# Tuning a minibinder against a DUF4625 domain-containing protein

The target is a DUF4625 domain-containing protein from an Ignavibacteriota bacterium, and the sequence used here may be just one domain of it.

Target sequence: MKKQFFNAAAIAISFLLFSACNNIERHVSDEILEVKLGEYVYQSFTLNENRKKSFNLLVDFTHVSGPSADILLLEKDEFNLLEDGKFVETDYKDKLDVRESFKEEIYLGKPYHDEQYYIVIKHHRSSFIADNIRFKISYEVVEDED

The binding site combines strands and loops. One target loop carries E49, N50, R51 and K52. A strand bearing Y107 and L108 leads into another loop with K110, Y112 and H113. Target residues Y92, E75, D77, E115 and Y117 also lie at the site.

The binder is a helical miniprotein of 77 residues.

Starting sequence: SADEAYKQYLLAVLNAGAEEEGDPEEDEEFIDYLLENSRDEVLRQQRLMSPEEFTRYLKKLFRRWDIYMHAQRRARQ

Co-folded model of the target and the binder:
Amino acid sequence: MKKQFFNAAAIAISFLLFSACNNIERHVSDEILEVKLGEYVYQSFTLNENRKKSFNLLVDFTHVSGPSADILLLEKDEFNLLEDGKFVETDYKDKLDVRESFKEEIYLGKPYHDEQYYIVIKHHRSSFIADNIRFKISYEVVEDED
Amino acid sequence: SADEAYKQYLLAVLNAGAEEEGDPEEDEEFIDYLLENSRDEVLRQQRLMSPEEFTRYLKKLFRRWDIYMHAQRRARQ
């Protein structure tokens, strides 16, 4: 019994390592998370260098309750600015004033260097409604077919 | 020419430390785009950065260009 349990854990660890090496990552969660006004919640993943393939991020956001959210896709340098309380410029990858659930495919491109990405959920930048946002977030990194 | 020499230098920087070779036609297209549209800014940044910082800068520009071109191709549909 103890031996079988230990072997199952070793298999799970090996599977995660293989997924990280080929940039195929999947995070599926039914957990309801909360974010308070003035705070943020995030998920992170690494996109490793691969000069032969392009990748997409599939995002599945469920808005359970509360005011509108901003959902940002940040690289490491941008996340450091956020952590420092500095302005982070938004771009086409970001979803602002999100009031409803959505699914989206975001092109990540062909990675010529390793990069750390952060999927950040926070209150909409122009909203001061103090109710917590309750939400679910799942994501998957996949190869772009083209 | 001096322009061609600089192009070859940037191609070498883009591929510095690469574990696998990229698509040389795509790399050249990127460098041509960069020199046509941002030459002065690239030269300015090169003077401000260490060689390692400049390599990382150029690789980040490649990704932004790749994303831009992908969006342009979809917009033509």

Each trial makes one swap in the template, meaning the best design up to that point, and is compared with it. All structures and binding changes here come from computation on predicted interfaces, not from measurement.

## Trial 1: F to D at position 62

Swapping F to D at position 62, in the binder's fourth helix, is predicted to diminish binding. The F62 ring lies against target Y112, whereas the small, charged aspartate finds no lasting partner. Binder L14 and D27 also lose hold of Y112, and new contacts elsewhere, including a salt bridge from D27 to target R51, do not compensate. The ring probably helps organize the binder around this tyrosine. F62 stays.

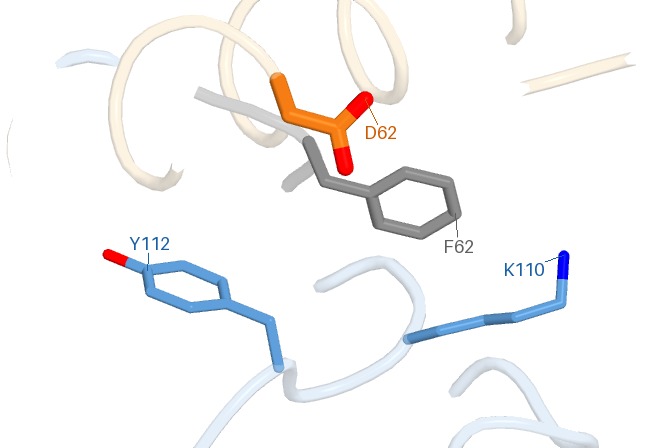
F to D at position 62 near target K110 and Y112, with the old side chain in gray, the new one in orange and target residues in blue. The close-ups each come from a single predicted structure, whose polar contacts are dashed; the text follows the consensus of the predictions, so the two can differ.

## Trial 2: E to Q at position 19

E to Q at position 19, in the loop after the binder's first helix, is predicted to be neutral. Both side chains only graze target E49. Removing a negative charge near another might be expected to help, but the two are probably too loosely associated for it to matter. The template is unchanged.

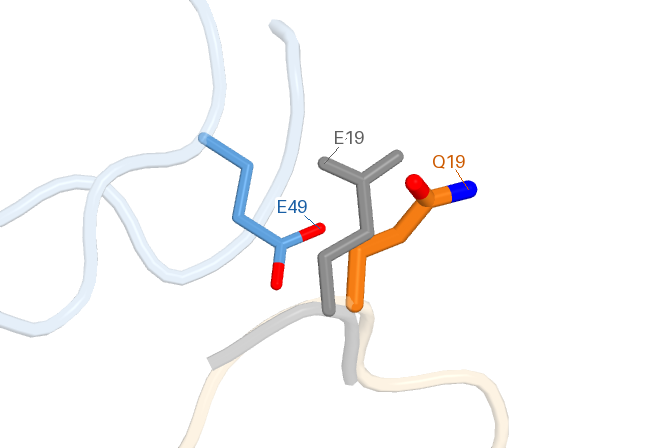
E to Q at position 19, shown with target E49.

## Trial 3: E to I at position 21

With E to I at position 21, in the same binder loop, the modelled interaction stays about the same. Glutamate and isoleucine alike make only glancing contact with target R51 and K52, so the acid seems to gain little from these positive neighbors. Binder I67 slips off target L108 at no evident cost. The swap is not kept.

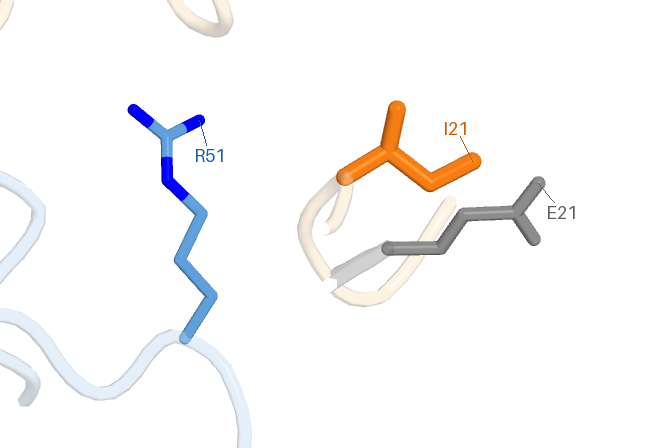
E to I at position 21, shown with target R51.

## Trial 4: I to Y at position 67

I to Y at position 67, in the fourth helix, is computed to be strongly unfavorable. I67 nestles among target Y92, Y107 and L108. The new tyrosine still meets both target tyrosines but misses L108, while binder K59 loses contact with target Y112 and binder K60 with target H113. Since the L108 contact was dispensable in trial 3, a likelier cause is that the bulky ring disturbs how the helix sits. I67 remains.

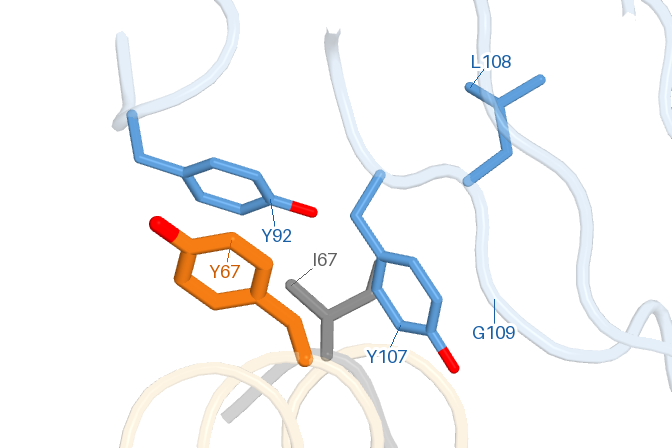
I to Y at position 67 among target Y92, Y107, L108 and G109.

## Trial 5: D to I at position 27

The modelled interaction gets weaker with D to I at position 27, in the second helix. D27 both touches target Y112 and hydrogen bonds to it, and isoleucine preserves only the touch. Binder A18 and K60 also part from target R51 and H113 respectively, and binder R63 approaches the like-charged target K93. This side of Y112 appears to want a polar partner, so the swap is dropped.

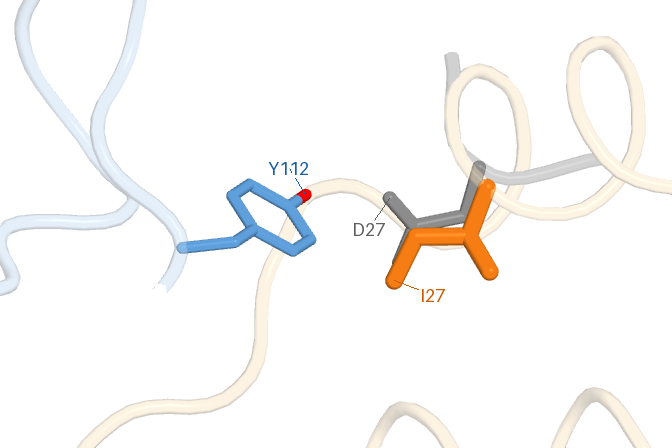
D to I at position 27 beside target Y112.

## Trial 6: L to F at position 14

L to F at position 14, in the first helix, leaves predicted binding essentially unchanged. Phenylalanine rests against target Y112 as leucine does, though the backbone hydrogen bond from this position to target R51 disappears. Contacts along the fourth helix show a mix of gains and losses. Either hydrophobic side chain seems adequate here, and the template keeps L14.

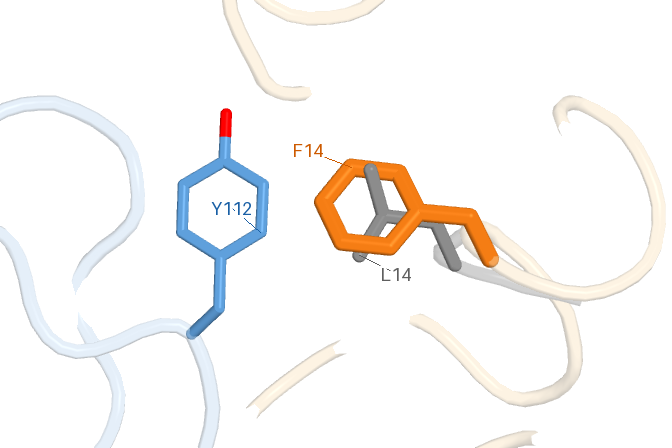
L to F at position 14 beside target Y112.

## Trial 7: D to E at position 27

D to E at position 27 is predicted to boost binding. The glutamate makes the same kinds of contact as the aspartate, lying against target Y112 and hydrogen bonding to it, so the contacts alone do not explain the gain. One possibility is that the extra methylene lets the carboxylate reach the tyrosine with better geometry. That would fit the decline with isoleucine, which cannot form the bond. E27 enters the template.

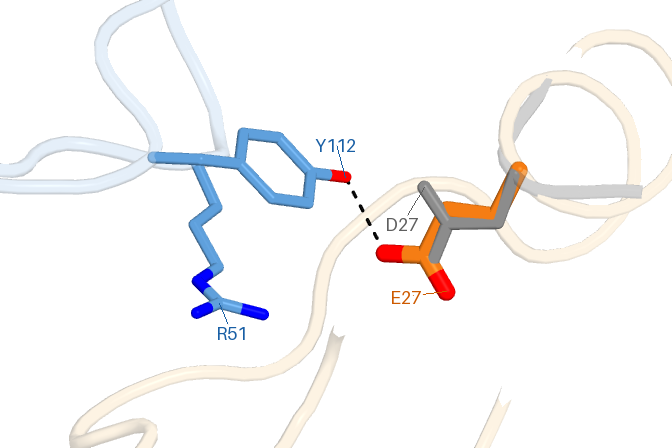
D to E at position 27, shown with target R51 and Y112.

## Trial 8: A to D at position 18

A to D at position 18, in the binder loop, is predicted to be deleterious. The alanine sits against target R51. An aspartate might seem a natural partner for arginine, yet it forms no stable target contact, and binder E20 loses the hydrogen bond it makes to the R51 backbone in this template. A small nonpolar residue probably lets the loop settle more closely. A18 is retained.

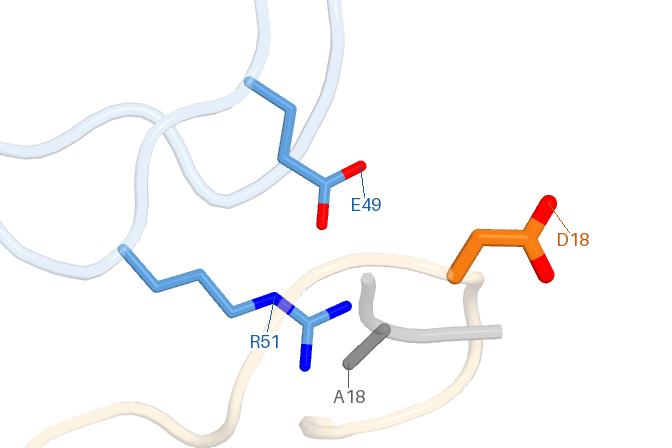
A to D at position 18 near target E49 and R51.

## Trial 9: R to Y at position 56

For R to Y at position 56, in the fourth helix, the predicted effect is neutral. The arginine only skims target H113, while tyrosine leans against it and hydrogen bonds to target E115. These additions may be offset by losing a positive charge near acidic target residues. More contacts need not mean a better design, and R56 stays.

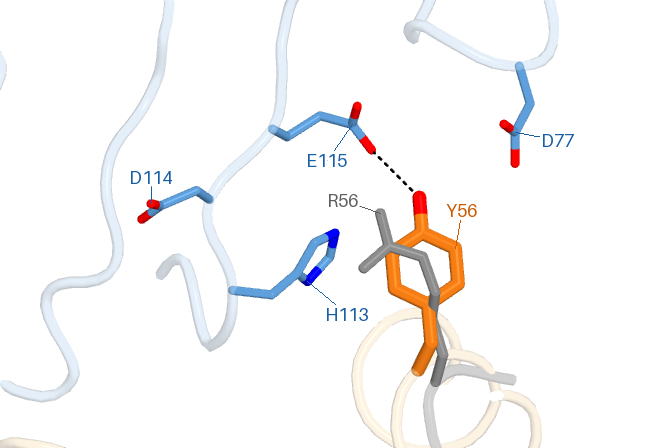
R to Y at position 56 near target D77, H113, D114 and E115.

## Trial 10: E to S at position 20

The modelled interaction hardly changes with E to S at position 20, in the binder loop. Serine keeps the hydrogen bond to the backbone of target R51 but gives up the glutamate's close packing with that residue. Meanwhile binder E19 settles against target E49, gaining a backbone hydrogen bond but bringing like charges together. The changes appear to cancel, and the swap is set aside.

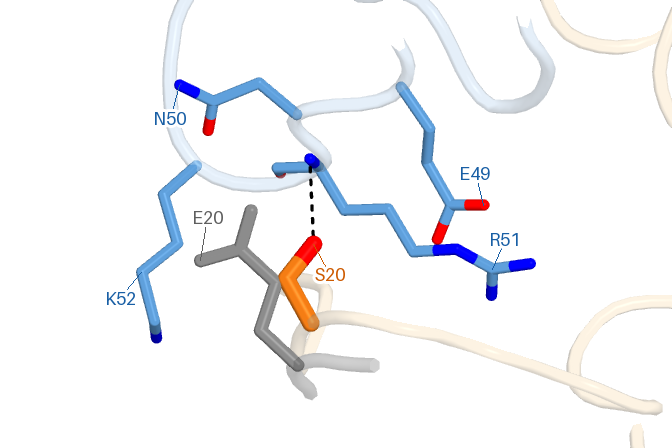
E to S at position 20 alongside target E49, N50, R51 and K52.

## Trial 11: E to H at position 19

E to H at position 19 is computed to make no real difference. Where glutamate only brushes target E49, histidine lies against it and gains a backbone hydrogen bond. Together with the glutamine result, this suggests that the position contributes little, even when it draws closer to the target. The template keeps E19.

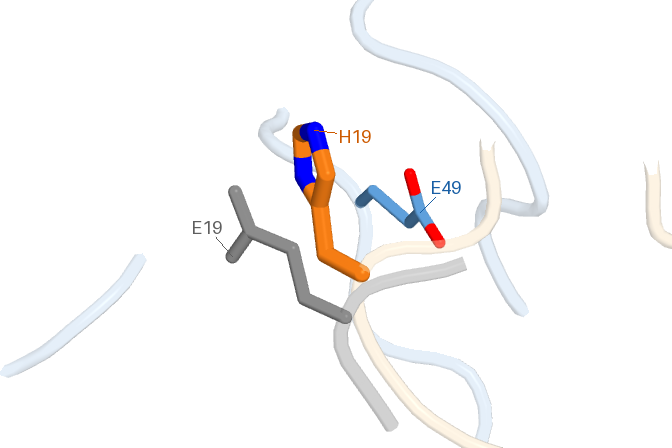
E to H at position 19 beside target E49.

## Trial 12: F to L at position 62

The modelled interaction gets much weaker with F to L at position 62. Leucine still touches target Y112, but binder L14 and E27 both lose that tyrosine, and E27 instead forms a salt bridge with target R51. Aspartate at position 62 caused much the same rearrangement. Hydrophobicity alone therefore seems insufficient: the size and flat shape of phenylalanine probably keep Y112 and its binder partners together. F62 stays.

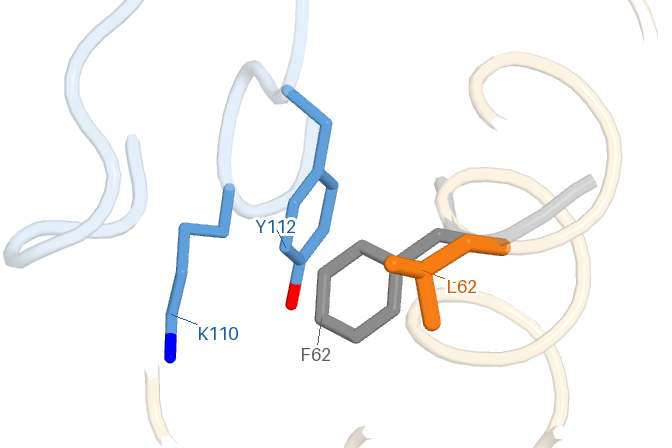
F to L at position 62 near target K110 and Y112.

## Trial 13: K to H at position 59

K to H at position 59, in the fourth helix, is predicted to be beneficial. The lysine lies against target Y112 and H113, but its positive charge is close to target R51. Histidine keeps both contacts and adds a hydrogen bond to the Y112 backbone, and, being mostly uncharged, it plausibly relieves the repulsion too. Binder R56 now rests on H113 as K60 leaves it, and binder E20 loses its bond to the R51 backbone. H59 joins E27 in the template.

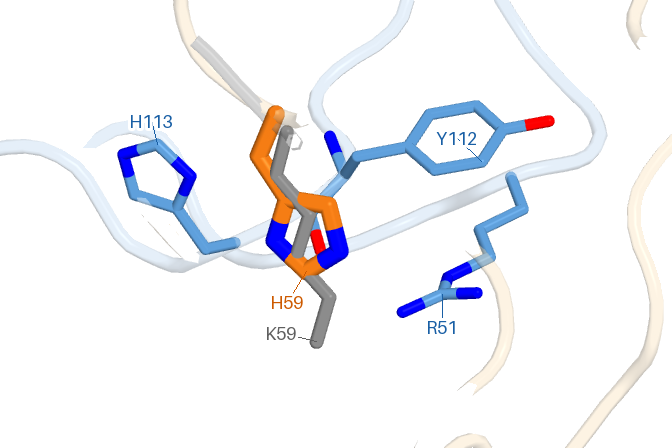
K to H at position 59 among target R51, Y112 and H113.

## Trial 14: E to P at position 21

Predicted binding holds steady with E to P at position 21. In the current template, this binder loop position uses its backbone to hydrogen bond to target K52, and proline preserves the bond. As with isoleucine earlier, the side chain seems to matter little. The swap is not carried forward.

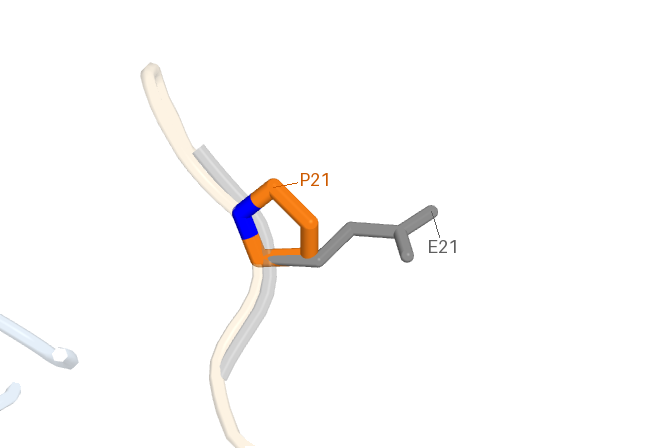
E to P at position 21, with no target residue close enough to be drawn.

## Trial 15: E to Q at position 20

E to Q at position 20 has a neutral predicted effect. The glutamate now only skirts target N50, R51 and K52. Glutamine restores the hydrogen bond to the R51 backbone and lies against K52, yet the design is no better for it, which suggests that these loop contacts are worth little. E20 remains.

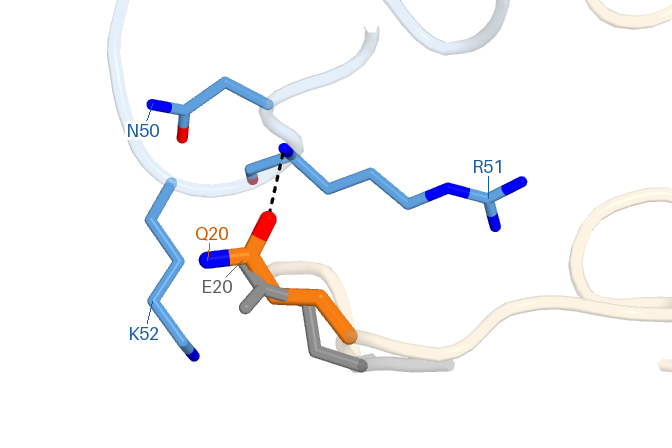
E to Q at position 20 alongside target N50, R51 and K52.

## Trial 16: I to L at position 67

With I to L at position 67, the modelled interaction is about as strong as before. Both residues fit against target Y92 and Y107. Binder R63 gains contact with target E75 and a salt bridge to target D91, which binder R64 also touches, without net benefit. Given the tyrosine result, this spot appears to suit a medium-sized aliphatic side chain, however it branches. The template keeps I67.

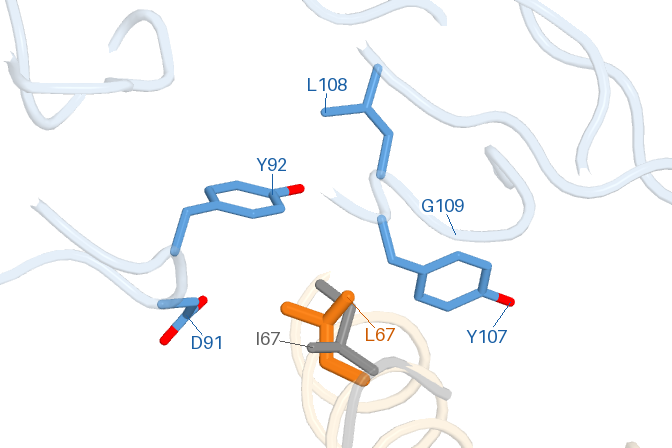
I to L at position 67 among target D91, Y92, Y107, L108 and G109.

## Trial 17: R to N at position 56

R to N at position 56 is computed to be unfavorable. In this template the arginine rests against target H113, which the shorter asparagine scarcely reaches. Tyrosine, tolerated in an earlier template, also lacks a positive charge but does contact H113, so reach may matter more than charge. R56 is retained.

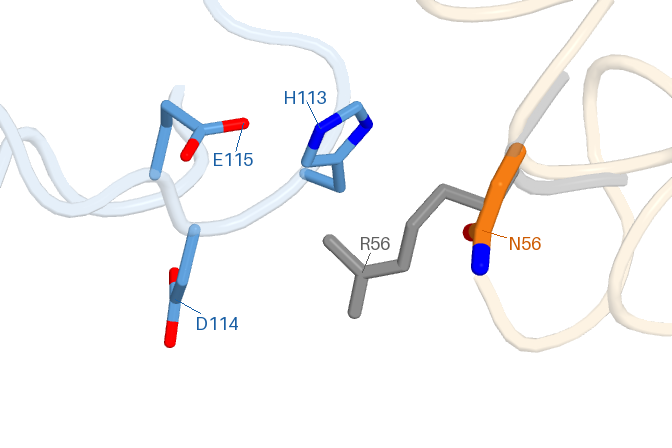
R to N at position 56 near target H113, D114 and E115.

## The resulting design

The best design overall carries two swaps, D to E at position 27 and K to H at position 59. Its predicted binding is far stronger than that of the starting design, and its interface is modelled with confidence.

Final sequence: SADEAYKQYLLAVLNAGAEEEGDPEEEEEFIDYLLENSRDEVLRQQRLMSPEEFTRYLHKLFRRWDIYMHAQRRARQ

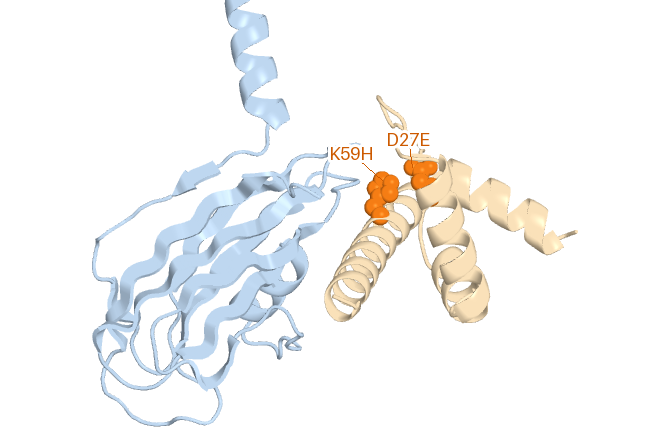
The whole final complex, with the target in pale blue, the binder in pale orange and the side chains that differ from the start as orange spheres.

## What this target wants from a binder

The predictions favor a binder that surrounds target Y112. That means a phenylalanine at binder position 62, a hydrophobic L or F at 14, and a hydrogen-bonding acid at 27, preferably glutamate. At 59, histidine is favored over lysine, probably because it bonds to the Y112 backbone without setting a positive charge beside target R51.

Around this center, the predictions favor I or L at binder position 67 against target Y92 and Y107, a side chain at 56 long enough to reach target H113, and alanine over aspartate at 18. Binder loop positions 19 to 21 accept every swap tried, without predicted gain.

Other modelled contacts are not tested by any swap. Binder N15 hydrogen bonds to target R51, and binder D66 and H70 engage target Y107. Salt bridges join binder E26 to target K110, binder K60 to target E75, D77 and E115, and binder R63 to target E75.

The predictions argue most strongly against leucine at 62 and a bulky tyrosine at 67. They also disfavor aspartate at 62 or 18, a nonpolar isoleucine at 27 and a short asparagine at 56.